# Editing a minibinder against a tubulin-family protein

The target is a tubulin/FtsZ GTPase domain-containing protein, possibly one domain of it. The site centres on its N-terminal strand and the following loop and helix.

Target sequence: MREIVHIQAGQCGNQIGAKFWEVISDEHGIDPTGTYHGDSDLQLDRISVYYNEATGGKYVPRAILVDLEPGTMDSVRSGPFGQIFRPDNFVFGEPLHRGRRAG

Starting 90-residue binder: DVKYRAMLSLARWMIRNGMDFTITLIADGGLYIFVTIIRKRSARRFTPASIRRHFTRILARYGEFDITEHDRPELGLYEIIIRLKRRPHQ

This is the structural model for those sequences.
Amino acid sequence: MREIVHIQAGQCGNQIGAKFWEVISDEHGIDPTGTYHGDSDLQLDRISVYYNEATGGKYVPRAILVDLEPGTMDSVRSGPFGQIFRPDNFVFGEPLHRGRRAG
Amino acid sequence: DVKYRAMLSLARWMIRNGMDFTITLIADGGLYIFVTIIRKRSARRFTPASIRRHFTRILARYGEFDITEHDRPELGLYEIIIRLKRRPHQ
């Protein structure tokens, strides 16, 4: 089974990552809300490689976003597809902790 | 799972050193890890050779990997492509 896992870290890393997901979402018919609007069975077959399906039929990128500098996450969330990312996948400081840094 | 642990170990090292990066694990009949490191102030403490040396050391416990590096100075990037050659089952 094909599988992709993606981690993006730091201000520039998150800028590149945000552009990556914008391009992938456009190619698979996923809009900024995570809703599929395409018309291709090929797109539907490939979506599970890049995205997890969330509540309400929304598609969420298989991405972990690591914030190493102030303002990085605000910049990502303000971008064209910034709201597509699951809040629990935002990690502050130490790598690969869910959501906010735990104590 | 060995492949996720390898990916996470590389990411942890880069995060601890304040690097801006992306890392993508692709499992499709084989294993590939693609790393892009932004060559900015925090990463300039490390040479491309030292980064590859650290990656080699980290990956050694997880198996045999081919590491290919591309220095992209025109883009301000260091790209590393990692392919698993042999699983650690011997």

Binder F21, I23 and L25 pair through backbone hydrogen bonds with target A9, I7 and V5. From the binder's first helix, Y4 meets target V5, M7 meets target V5 and I7, and I15 meets target V66. Binder D20 sits at the start of the target helix.

All structures and effects here are computed, and none is confirmed by experiment. Each candidate edits the template, the best binder so far.

## Candidate 1

The edits are F to Q at position 21 and K to R at position 40. The predicted effect is strongly negative. Binder F21 lies against target A9, while loop residue K40 only grazes target C12. The candidate cannot be placed reliably, plausibly because a nonpolar ring is lost, though neither edit is tested alone.

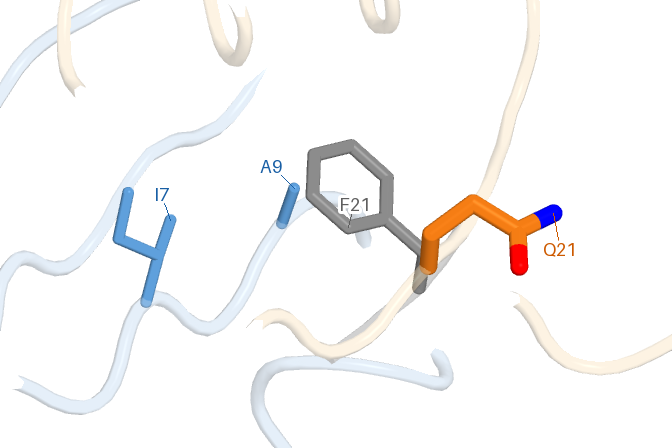
F to Q at position 21, with the old side chain gray, the new one orange and target I7 and A9 blue. Only one of the repeated predictions is pictured each time, with dashes for its possible hydrogen bonds; the discussion ignores those that don't recur across predictions.

## Candidate 2

I to L at position 15 and T to S at position 22 have a strongly negative predicted effect. In the template, I15 touches target V66, and strand residue T22 rests on target H6, Q8 and G13. No dependable pose remains. Both edits remove beta branching, so shape may matter.

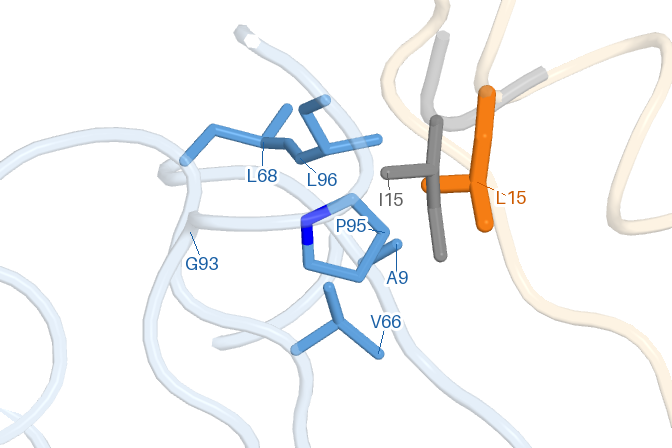
I to L at position 15, near target V66, L68 and L96.

## Candidate 3

T to S at position 22 returns with R to H at position 45, and the predicted effect is strongly negative. The pose is uncertain. Binder loop residue R45 has no stable target contact, so suspicion falls on the lost threonine methyl, which may support both packing and strand shape.

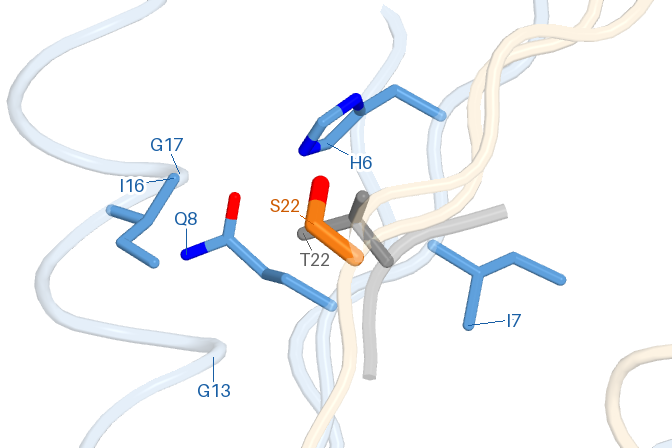
T to S at position 22, near target H6, Q8 and G13.

## Candidate 4

For R to P at position 87 and P to L at position 88, the predicted effect is positive. Neither position, near the binder's C-terminus, holds a target contact before or after, so contacts do not explain the gain. This candidate becomes the template.

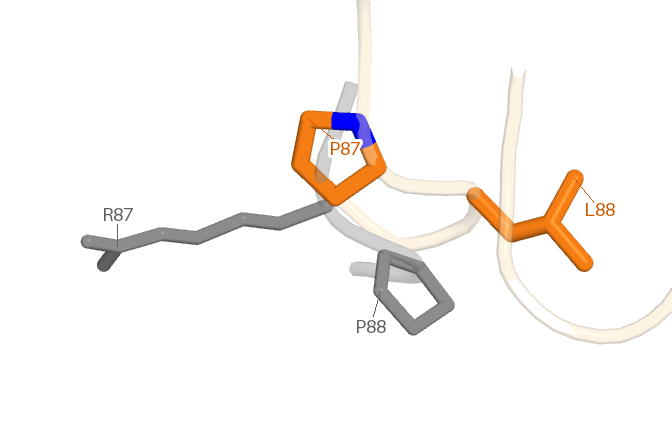
R to P at position 87 and P to L at position 88, with no target residue nearby.

## Candidate 5

R to G at position 39 comes with L to E at position 75. The predicted effect is negative. Neither loop position engages the target in either form. Elsewhere, binder A27 gains a backbone hydrogen bond with target E3, while binder D20 loses its bond to target Q11, possibly a poor trade. The template stays.

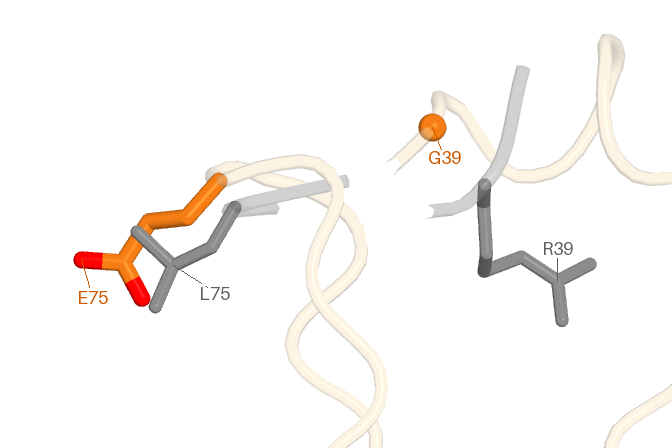
R to G at position 39 and L to E at position 75, with no target residue nearby.

## Candidate 6

With D to Y at position 20 and D to E at position 28, the predicted effect is strongly negative. In the template's loops, D20 hydrogen-bonds to the backbone of target Q11 and C12, and D28 forms a salt bridge with target R46. The candidate has no reliable placement. Aspartate suits the exposed NH groups at a helix start, a role tyrosine probably cannot fill.

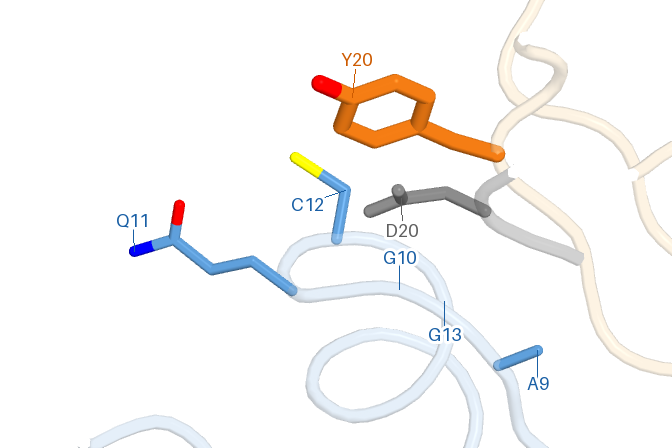
D to Y at position 20, beside target G10, Q11 and C12.

## Candidate 7

T to P at position 36 and L to E at position 75 give a positive predicted effect. In the binder's second strand, T36 has no lasting contact, whereas P36 nestles against target C12 and I16. Binder E75 stays off the interface. The pose shifts: binder A27 reaches target R2, while binder I15 and I38 leave target V66 and I16, respectively. Proline's nonpolar ring plausibly suits this helix face. Both edits enter the template.

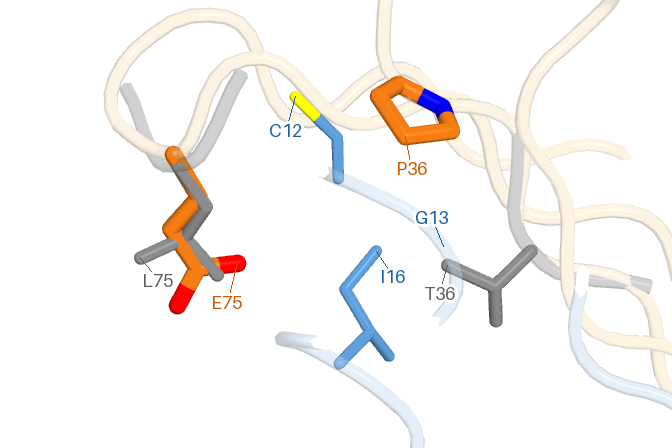
T to P at position 36 and L to E at position 75, with the old binder overlaid on the new pose and target C12, G13 and I16.

## Candidate 8

The edits are M to Y at position 7 and L to F at position 25. Their predicted effect is strongly negative. Binder Y7 loses methionine's packing against target V5 and I7. Binder F25 keeps the backbone bond to target V5 and adds packing there, but binder T24 and A27 lose theirs with target I4 and R2. The rings may fit poorly around the target strand.

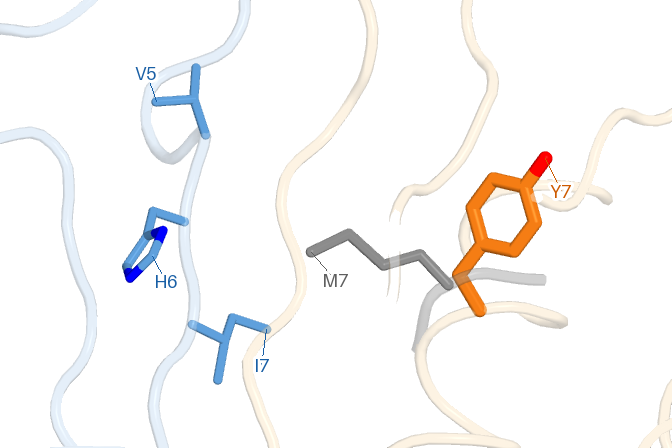
M to Y at position 7, near target V5, H6 and I7.

## Candidate 9

D to Y at position 20, now with A to D at position 27, has a strongly negative predicted effect. Template D20 bonds to target Q11 and C12, and template A27 touches target R2. An aspartate might pair with that arginine, but no trustworthy pose emerges. The shared edit with candidate 6 points toward position 20.

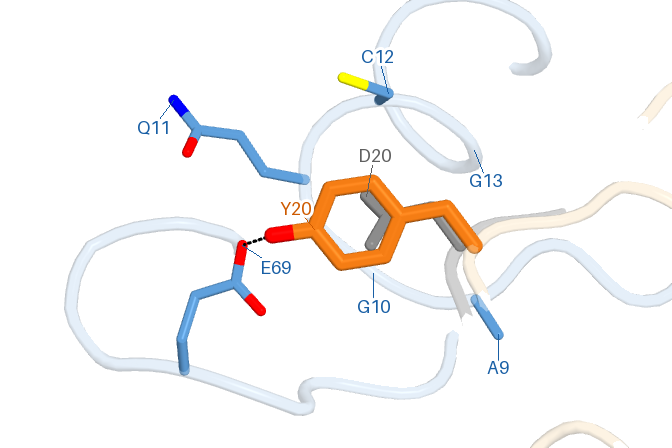
D to Y at position 20, with target Q11, C12 and E69.

## Candidate 10

P to T at position 36 accompanies I to P at position 38, and the predicted effect is negative. Binder P38 covers target C12 and I16, where I38 reaches only C12, but binder T36 merely brushes I16. Binder Y4 and A27 gain hydrogen bonds to target E3, and A27 leaves target R2. Proline appears more useful at 36, where the template keeps it.

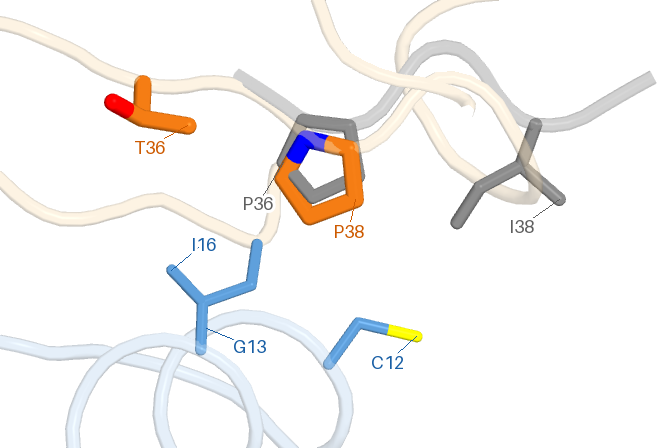
I to P at position 38 and P to T at position 36, with the old binder overlaid on the new pose and target C12, G13 and I16.

## Candidate 11

For G to I at position 30 and R to G at position 39, the predicted effect is positive. Neither strand position 30 nor loop position 39 contacts the target steadily, before or after. Binder I15 regains target V66, so the benefit may be indirect. Both edits carry forward.

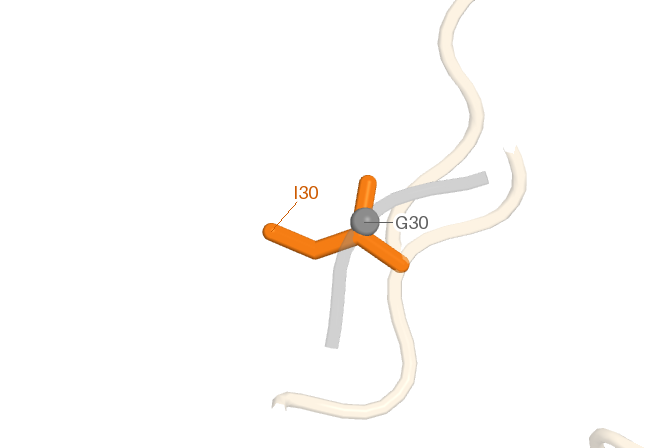
G to I at position 30, with no target residue nearby.

## Candidate 12

M to Y at position 7 joins D to P at position 20. The predicted effect is strongly negative. Template M7 covers target V5 and I7, and template D20 now bonds to the backbone of target Q11, C12 and G13. Proline's side chain cannot accept such bonds, which may help explain why the pose is unresolved.

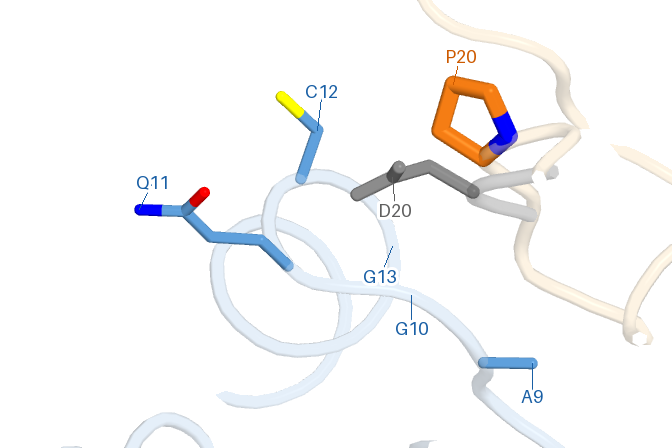
D to P at position 20, beside target Q11, C12 and G13.

## Candidate 13

A to L at position 11 and R to F at position 16 produce a strongly negative predicted effect. In the binder's first helix, L11 presses on target I7, which alanine only skims. However, binder R16's salt bridge with target E94 disappears, and F16 finds no steady partner. The lost charge pair probably outweighs the added packing.

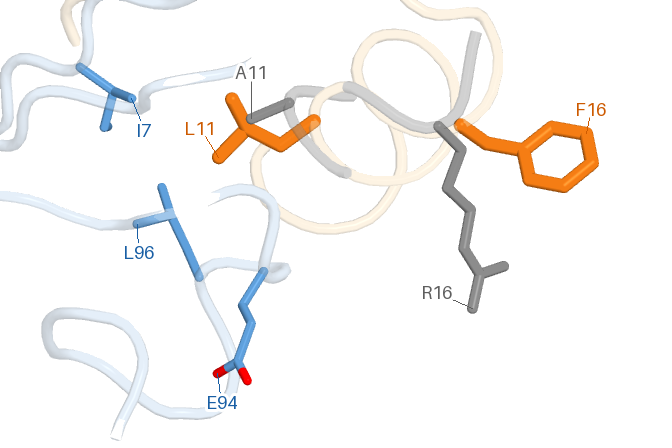
A to L at position 11 and R to F at position 16, with target I7, E94 and L96.

## Candidate 14

With L to V at both positions 8 and 25, the predicted effect is negative. Helix position 8 loses its light touch on target I7 and L96. Binder V25 keeps the backbone bond with target V5 but lacks leucine's contact with target M1. Valine may be too short.

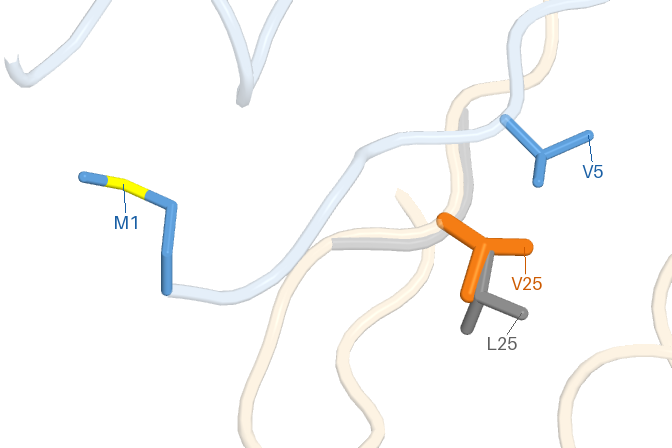
L to V at position 25, near target M1 and V5.

## Candidate 15

I to L at position 15 and T to F at position 22 have a strongly negative predicted effect. Binder L15 keeps target V66 but loses L96. Binder F22 trades target Q8 and G13 for H6, G17 and F20, retaining I16. Binder Y4 and L25 also lose packing with target V5 and M1, suggesting that the ring disturbs the wider fit.

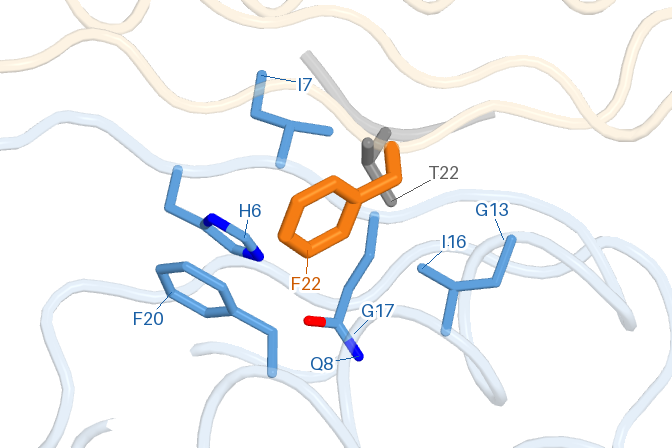
T to F at position 22, among target H6, Q8, I16 and F20.

## Candidate 16

The edits are R to P at position 16 and I to E at position 23, with a strongly negative predicted effect. Template R16 pairs with target E94, and template I23 both bonds to and lies against target I7. The candidate lacks a credible pose. Proline may disrupt the helix, while glutamate puts charge against a nonpolar surface.

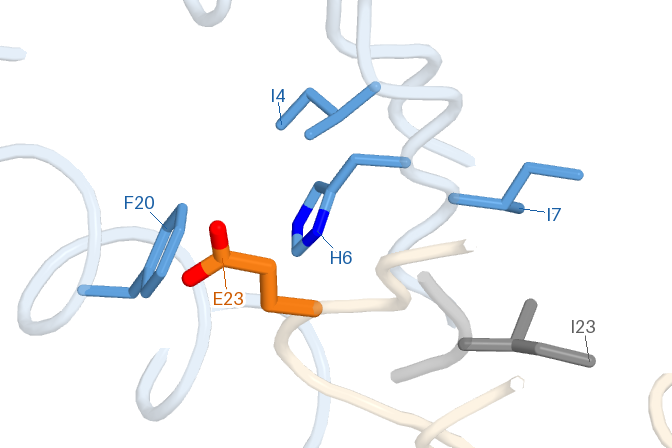
I to E at position 23, overlaid on the template's pose, with target I4, H6, I7 and F20.

## Candidate 17

For T to Q at position 22 and H to N at position 54, the predicted effect is negative. Binder Q22 touches target H6 in place of Q8, G13 and I16. Position 54, in the second helix, remains off the interface. Glutamine seems to fit less well than compact threonine.

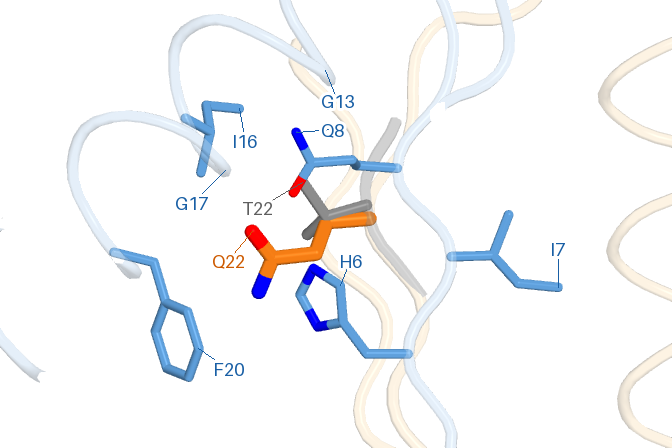
T to Q at position 22, among target H6, Q8, G13 and I16.

## The final design and what the target favors

Candidate 11 is the best overall, with a confidently modelled interface and a strongly positive predicted effect relative to the start. It carries the new residues I30, P36, G39, E75, P87 and L88.

Final sequence: DVKYRAMLSLARWMIRNGMDFTITLIADGILYIFVPIIGKRSARRFTPASIRRHFTRILARYGEFDITEHDRPEEGLYEIIIRLKRPLHQ

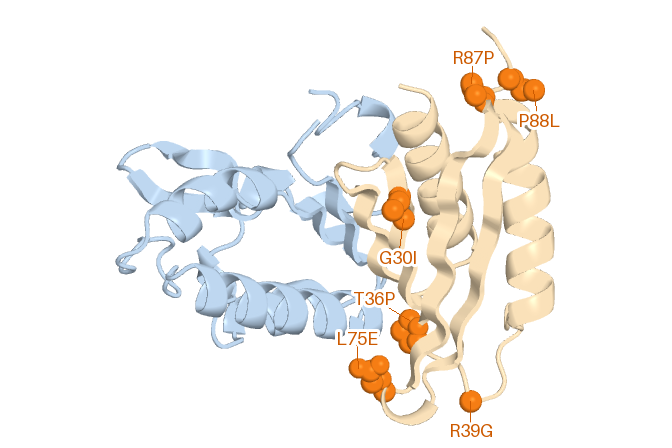
The final complex, with the target pale blue, the binder pale orange and side chains that differ from the start as orange spheres.

The predictions favor a binder strand paired with target V5, I7 and A9, carrying nonpolar F21, I23 and L25 and a small, branched T22. On the binder helix, they favor flexible M7 against target V5 and I7, branched I15 against target V66 and L96, and positive R12 and R16 beside target E94. At the target helix, they favor binder D20 accepting backbone hydrogen bonds and binder P36 covering target C12 and I16.

Because edits come in pairs, these individual preferences remain inferences. The predictions argue against replacing binder D20 or T22, putting polar side chains at 21 or 23, placing tyrosine at 7, resizing L25 or removing the charge at 16.